The target is a PucR family transcriptional regulator from Streptomyces, or possibly one domain of it. Its site comprises an exposed strand, a neighboring helical face and the loop near its amino terminus.

Target sequence: MKTQPIPQLGPATALVQLLTEHPELPATEWSMSSVMPELRGFVYGAGMQALAEYAAVLGGTIRAAENTYVDQRQEVRAHRLSSVWRDVPVVITVSLPVAAEAVAA

The starting design is a 65-residue minibinder: MPRNRIYLIYAPETGELYFIPADENGRGRRLRRSDLPRAVRERGVEVEVYELTLEEAEEWVRERA

Predicted structure:
Amino acid sequence: MKTQPIPQLGPATALVQLLTEHPELPATEWSMSSVMPELRGFVYGAGMQALAEYAAVLGGTIRAAENTYVDQRQEVRAHRLSSVWRDVPVVITVSLPVAAEAVAA
Amino acid sequence: MPRNRIYLIYAPETGELYFIPADENGRGRRLRRSDLPRAVRERGVEVEVYELTLEEAEEWVRERA
């Protein structure tokens, strides 16, 4: 029988509250580390609008990663919202094609 | 309620925990292998998968605390 606390309880509770209160948020793959009480989300196939929707609920700061990487033969850049929800650090990530950024410019 | 269902994916070897939506367009969605987190798929890590409401998922985590 295990009696030791796990670091995912706080993040899981915060996530349930977030999804219950804001069911309209984009479908997201959520992960919770066994080491740090942090909530991470990744929104597949989405762009800056998804981050803006999260920012409207959570607040926080959106930053583009300095580095790019190749995903499915395409150069992409991660964009991350860093915020706090119910005292839990939250990071939401989307990956955007760099070529799409250059065309829009 | 039924529209707040998720797949709780737990990897005992690493301790990592994932919540993935189980509801799409107001209907239940079957979990496919392609829906598993990339880390799980690529590494072949053994996982436990539960389809739960949000309330059940929180209780699952609490019981392991």
């Amino acid at each position: 029988m295990k009696t030791q606390p796990i670091p995912q309880l706080g993040p899981a509770t915060a996530l349930v509250q977030l999804l219950t209160e804001h069911p309209e948020l984009p479908a997201t793959e959520w992960s919770m580390s066994s080491v740090m009480p942090e909530l991470r989300g990744f929104v597949y196939g989405a762009g800056m609008q998804a981050l803006a929707e999260y920012a409207a609920v959570l607040g926080g700061t959106i930053r583009a990663a300095e580095n790019t990487y190749v995903d499915q033969r395409q150069e992409v850049r991660a964009h991350r919202l860093s915020s706090v929800w119910r005292d839990v650090p939250v990071v939401i990530t989307v990956s955007l094609p760099v070529a799409a950024e250059a065309v829009a410019a | 309620m039924p529209r707040n269902r998720i797949y709780l994916i737990y990897a005992p070897e690493t301790g990592e925990l994932y919540f993935i939506p189980a509801d799409e367009n107001g209907r239940g969605r079957r979990l496919r292998r392609s829906d598993l987190p990339r880390a799980v798929r690529e590494r072949g890590v053994e996982v436990e998968v539960y389809e739960l409401t949000l309330e059940e998922a929180e209780e699952w985590v609490r019981e392991r605390a």

The binder's second strand pairs with the target through backbone hydrogen bonds to Trp30 and Met32, while its second helix lies against the helical face. All structures and outcomes here are computed, not measured. Each step alters the incumbent, the best design so far, and only changes that produce a new incumbent are carried forward.

## Step 1: Position 54

The predicted effect of leucine 54 to aspartate is greatly reduced target engagement. Leu54, in the binder's second helix, rests against target Val16 and Leu19, whereas the variant cannot be placed reliably. Burying a carboxylate against these hydrocarbon side chains probably costs too much.

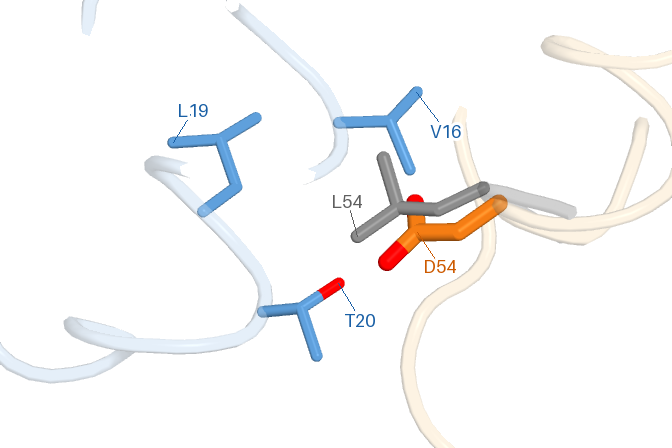
Leucine 54 (gray) to aspartate (orange), overlaid on the earlier pose, with target Val16, Leu19 and Thr20 (blue). Dashes in these pictures mark polar contacts in a single prediction; the text follows the consensus of the predictions, so the two can differ.

## Step 2: Position 19

With phenylalanine 19 to valine, predicted engagement intensifies, and the variant becomes the incumbent. This strand residue keeps its backbone bond to target Trp30 and its contact with Leu15, but now packs against Trp30 instead of Met32. Elsewhere, binder Leu54 shifts from target Val16 to Thr20, binder Glu58 leaves Thr13, and binder Glu63 and Arg64 reach Thr3. The smaller, strand-favoring valine may let the whole binder settle differently.

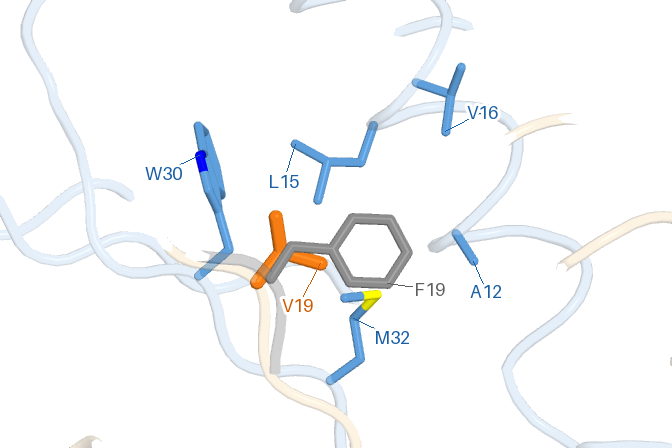
Phenylalanine 19 to valine, with target Leu15, Trp30 and Met32.

## Step 3: Positions 16, 58 and 65

Within the binder, changing glutamate 16 to asparagine, glutamate 58 to tyrosine and alanine 65 to valine decreases predicted affinity. Asn16 gains a hydrogen bond to the target's Ser34 backbone, and Tyr58 meets target Thr13. However, binder residue 65 leaves target Leu9, and both contacts with Thr3 disappear. These losses may outweigh the gains, though no single change can be blamed.

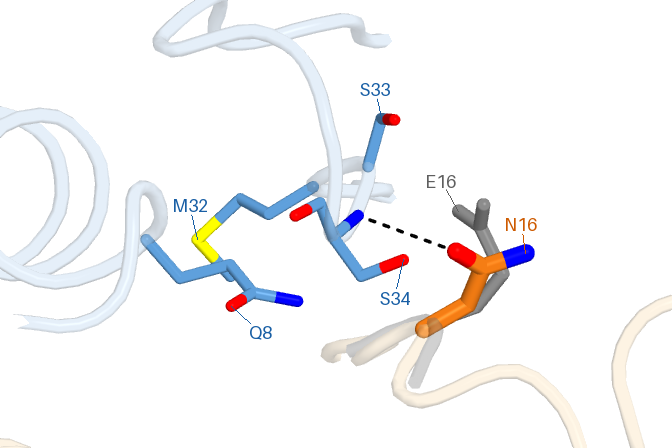
Glutamate 16 to asparagine, with target Gln8, Met32, Ser33 and Ser34.

## Step 4: Position 18

Taken on its own, tyrosine 18 to phenylalanine is predicted to be binding-neutral, so the incumbent stays. Either ring at this strand position lies against target Ser31, suggesting that the hydroxyl contributes little.

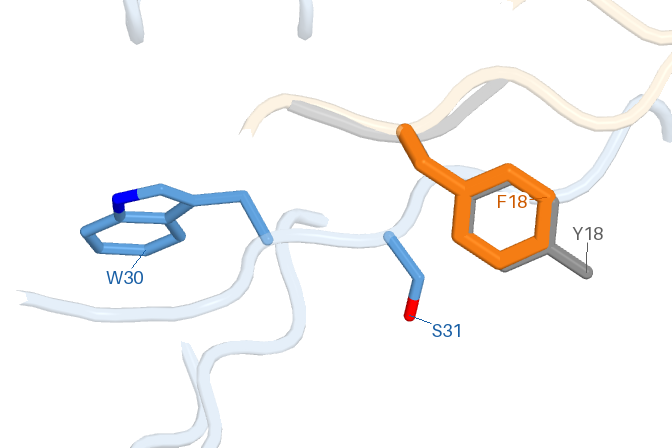
Tyrosine 18 to phenylalanine, with target Trp30 and Ser31.

## Step 5: Positions 17 and 64

What is modeled here is leucine 17 to isoleucine with arginine 64 to asparagine, and the pair appears to impair binding. Ile17 preserves the strand's contacts with target Gln8 and Met32. Arg64, ending the binder's second helix, lies along target Thr3 through Ile6 and shares a backbone bond with Ile6; Asn64 holds none of this. The shorter side chain is a plausible cause, although it is not tested alone.

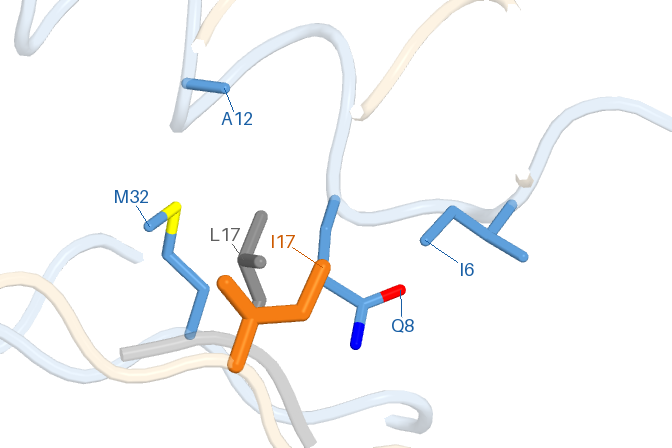
Leucine 17 to isoleucine, with target Ile6, Gln8, Ala12 and Met32.

## Step 6: Positions 17 and 37

If the binder is changed by leucine 17 to tyrosine and proline 37 to tyrosine, it is expected to bind far less strongly. Leu17 fits against target Gln8 and Met32, and the binder's loop residue Pro37 against target Glu29. No dependable complex emerges for the variant, perhaps because the rings crowd the interface or the loop loses rigidity.

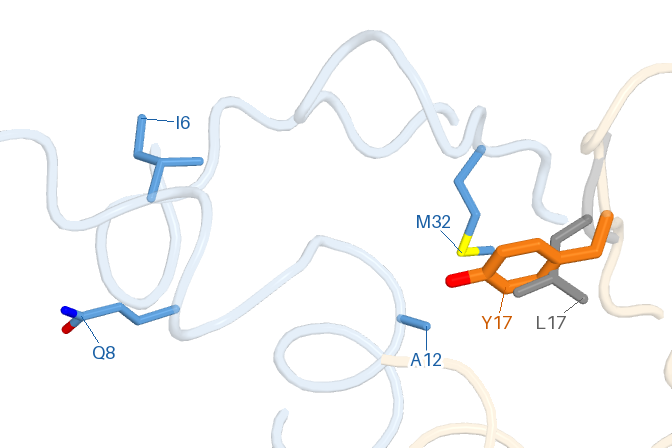
Leucine 17 to tyrosine, with target Ile6, Gln8, Ala12 and Met32.

## Step 7: Position 4

Asparagine 4 to arginine gives predicted engagement comparable to the incumbent's and is not retained. Both loop residues merely graze target Leu19 and Pro23, and arginine's extra reach adds only a slight touch on His22.

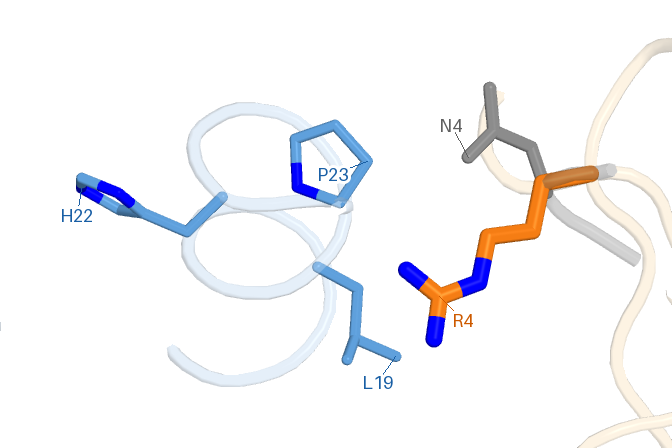
Asparagine 4 to arginine, with target Leu19, His22 and Pro23.

## Step 8: Positions 64 and 65

With arginine 64 to tryptophan and alanine 65 to tryptophan, predicted engagement fades. Trp65 keeps alanine's contact with target Leu9, but Trp64 retains only the packing against Ile6. The backbone bonds to target Ile6 and Thr3 are lost, suggesting that two bulky rings follow this loop poorly.

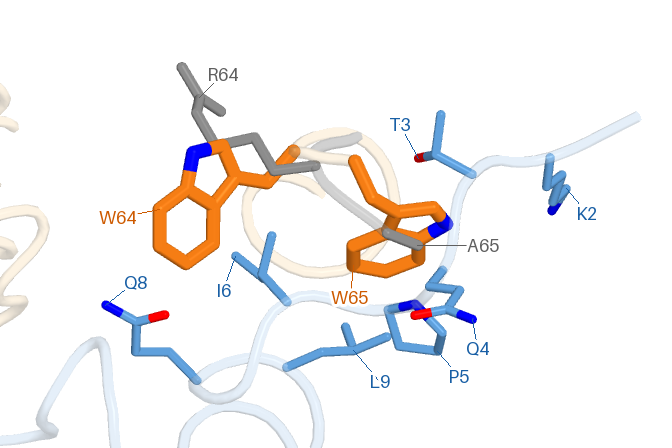
Arginine 64 and alanine 65 each to tryptophan, with target Lys2 through Ile6, Gln8 and Leu9.

## Step 9: Position 17

Within the binder, the leucine 17 to methionine change decreases computed affinity. Methionine maintains both packing and backbone pairing with target Met32 but loses Gln8. The binder's far end also gives up target Thr3 and the backbone bond to Ile6. Because both side chains are hydrophobic, leucine's branched shape seems to matter.

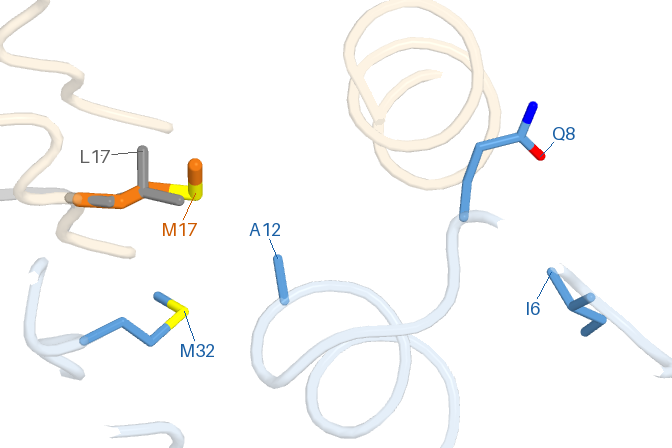
Leucine 17 to methionine, with target Ile6, Gln8, Ala12 and Met32.

## Step 10: Positions 4, 10 and 18

Taken together, asparagine 4 to arginine, tyrosine 10 to arginine and tyrosine 18 to phenylalanine are predicted to favor binding, and all three enter the incumbent. Arg4 now donates a hydrogen bond to the target's Leu19 backbone, and Phe18 stays against target Ser31. Position 10, in the binder's first strand, makes no lasting contact before or after. The changes at 4 and 18 are neutral singly, so the gain may reflect an indirect effect of Arg10 or the combination.

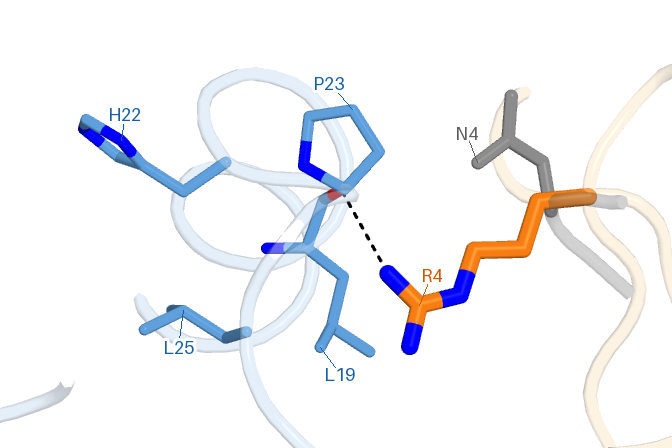
Asparagine 4 to arginine, with target Leu19, His22, Pro23 and Leu25.

## Step 11: Positions 18 and 19

Here the model takes phenylalanine 18 to tyrosine and valine 19 to phenylalanine, which appear to impair predicted binding severely. Tyr18 still meets target Ser31, while Phe19 trades packing on target Trp30 for Met32. Some contacts form elsewhere, but binder Pro37, Leu54 and Trp60 lose target Glu29, Thr20 and Ile6, respectively. The single changes in steps 2 and 4 point to bulk at binder position 19 as the likelier cause.

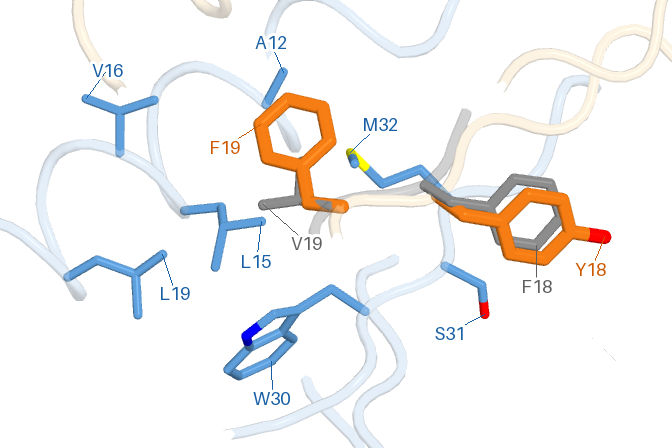
Phenylalanine 18 to tyrosine and valine 19 to phenylalanine, with target Leu15, Trp30, Ser31 and Met32.

## Step 12: Positions 19, 61 and 63

If the changes are valine 19 to isoleucine, valine 61 to leucine and glutamate 63 to serine, the design is expected to bind less strongly. Ile19, like phenylalanine, packs against target Met32 rather than Trp30. In the binder's helix, Leu61 adds target Leu9 to its Ala12 contact, and Ser63 keeps the backbone bond to Thr3. Bonds to target Ser34 and Ile6 vanish, however, possibly because the larger side chains displace the binder.

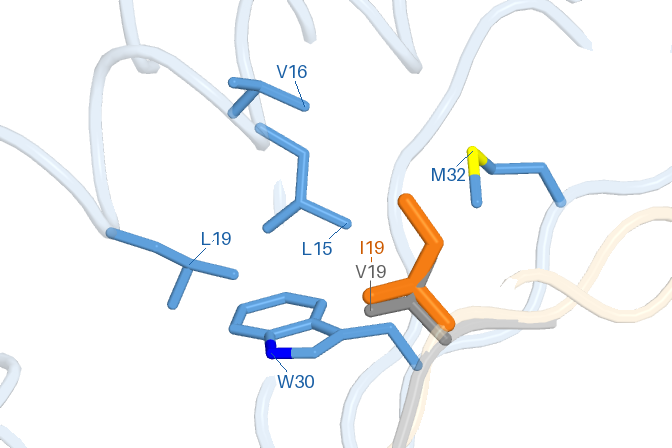
Valine 19 to isoleucine, with target Leu15, Trp30 and Met32.

## Step 13: Positions 18 and 60

The computed effect of phenylalanine 18 to asparagine with tryptophan 60 to arginine is sharply reduced engagement. The incumbent's rings cover target Ser31 and Ile6, respectively, and with polar replacements the binder's placement becomes uncertain. Lost aromatic packing on the strand, the helix or both could be responsible.

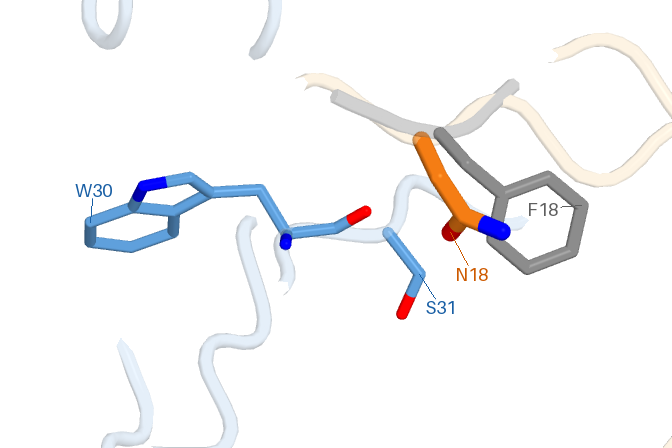
Phenylalanine 18 to asparagine, with target Trp30 and Ser31.

## Step 14: Positions 1 and 46

With methionine 1 to serine and glutamate 46 to proline, predicted engagement intensifies, giving a new incumbent. Met1 has no stable contact, Ser1 only brushes target Thr20 and Pro23, and binder residue 46 has no steady partner in either form. Proline might stiffen its loop, but the contacts do not explain the gain.

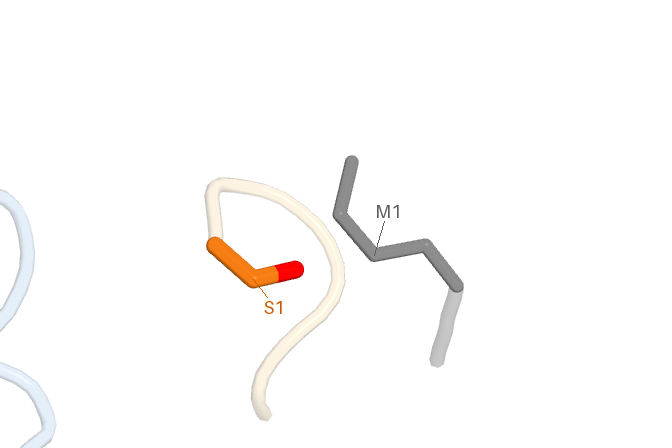
Methionine 1 to serine, with the old binder overlaid on the new pose and no target residue near enough to draw.

## Step 15: Position 4

Within the binder, arginine 4 to glycine leaves predicted affinity about the same, and Arg4 stays. Glycine forfeits the hydrogen bond to the target's Leu19 backbone, so that bond seems dispensable, perhaps because water readily replaces it.

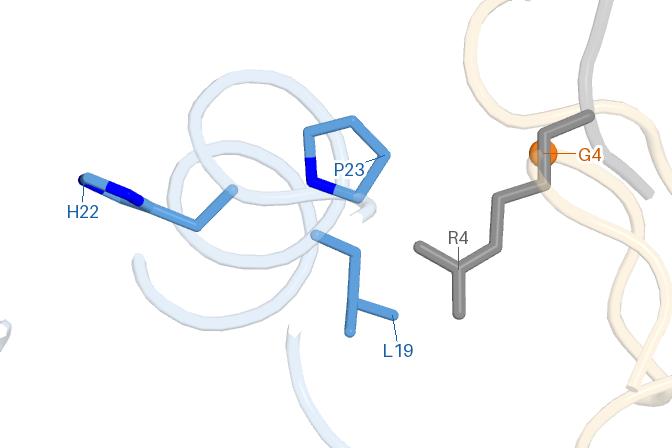
Arginine 4 to glycine, with target Leu19, His22 and Pro23.

## Step 16: Position 58

Taken on its own, glutamate 58 to proline is predicted to disfavor binding strongly. Proline packs against target Val16, which glutamate hardly reaches, yet the binder loses target Thr3 and the backbone bond to Ile6. Lacking an amide hydrogen, proline probably distorts the second helix and misplaces its end.

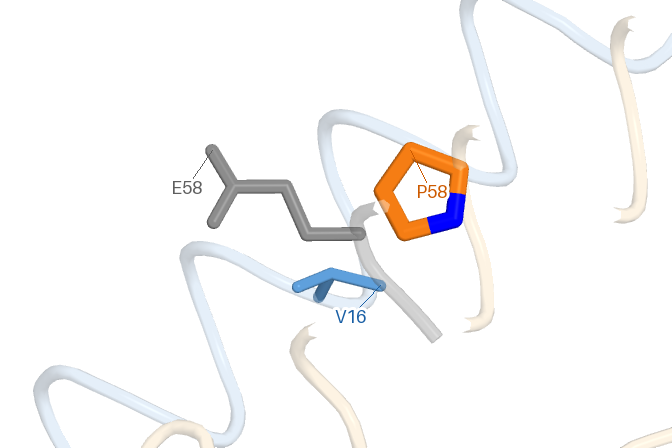
Glutamate 58 to proline, with target Val16.

## Step 17: Positions 17 and 65

What is modeled in this case is leucine 17 to tyrosine with alanine 65 to tryptophan, and binding appears impaired. Tyr17 keeps target Gln8 and Met32, while Trp65 spreads beyond target Leu9 to Ile6, Gln8 and Ala12. Again the Thr3 contacts and the Ile6 backbone bond are lost, and the added packing apparently fails to compensate.

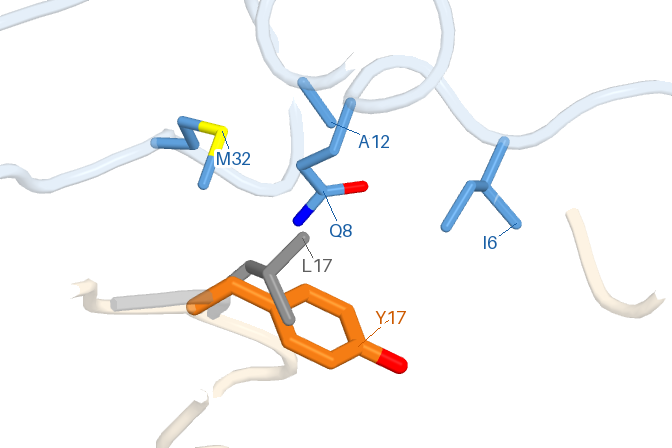
Leucine 17 to tyrosine, with target Ile6, Gln8, Ala12 and Met32.

## Step 18: Positions 4, 20 and 64

If the binder takes arginine 4 to isoleucine, isoleucine 20 to glutamate and arginine 64 to aspartate, it is expected to bind far less strongly. The original residues engage target Leu19, Glu29 and the amino-terminal loop, respectively; the variant finds no convincing arrangement. Step 15 suggests Arg4 is expendable, so repulsion between binder Glu20 and target Glu29, or the loss of Arg64, seems the likelier explanation.

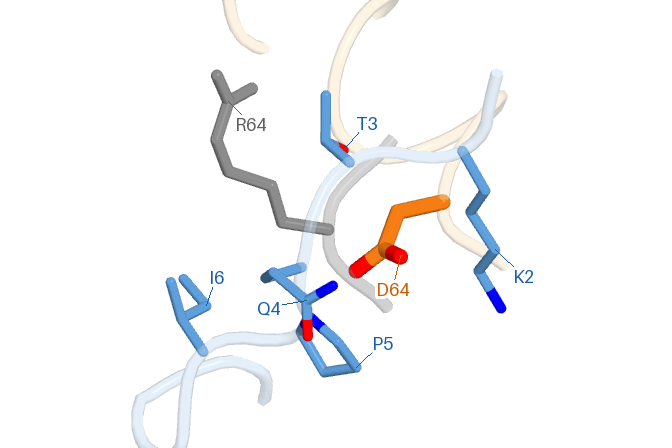
Arginine 64 to aspartate, overlaid on the earlier pose, with target Lys2 through Ile6.

## Step 19: Positions 63 and 64

The predicted effect of glutamate 63 to aspartate with arginine 64 to lysine is reduced engagement. Asp63 loses the backbone bond to target Thr3, and Lys64 keeps only the packing against target Ile6. Both charges are conserved, so length, shape or aspartate's weaker helix preference probably accounts for the difference.

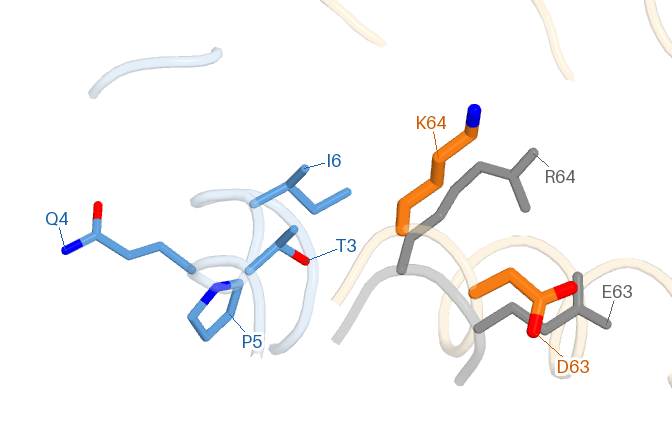
Glutamate 63 to aspartate and arginine 64 to lysine, with target Thr3 through Ile6.

## What the target wants

The best design is the incumbent from step 14, predicted to bind far better than the start. It carries methionine 1 to serine, asparagine 4 to arginine, tyrosine 10 to arginine, tyrosine 18 to phenylalanine, phenylalanine 19 to valine and glutamate 46 to proline.

Final sequence: SPRRRIYLIRAPETGELFVIPADENGRGRRLRRSDLPRAVRERGVPVEVYELTLEEAEEWVRERA

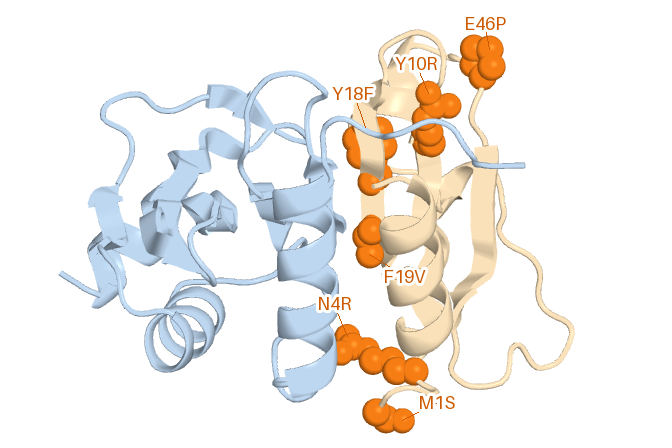
The final complex, with the target pale blue, the binder pale orange and side chains that differ from the start as orange spheres.

The predictions favor a binder strand paired with target Trp30 and Met32, bearing leucine at 17, an aromatic ring at 18 and a compact valine at 19. They also favor an unbroken second helix with hydrophobic Leu54 against the target's helical face. Combined changes suggest, less directly, keeping binder Ile20 against target Glu29, binder Trp60 against Ile6, and binder Glu63, Arg64 and a small residue 65 along the target's amino-terminal segment. Binder position 4 is tolerant.

The predictions argue against a negative charge at 54, proline at 58, methionine at 17 and larger side chains at 19. Added packing is generally a poor trade when it costs the backbone hydrogen bonds to target Thr3 and Ile6.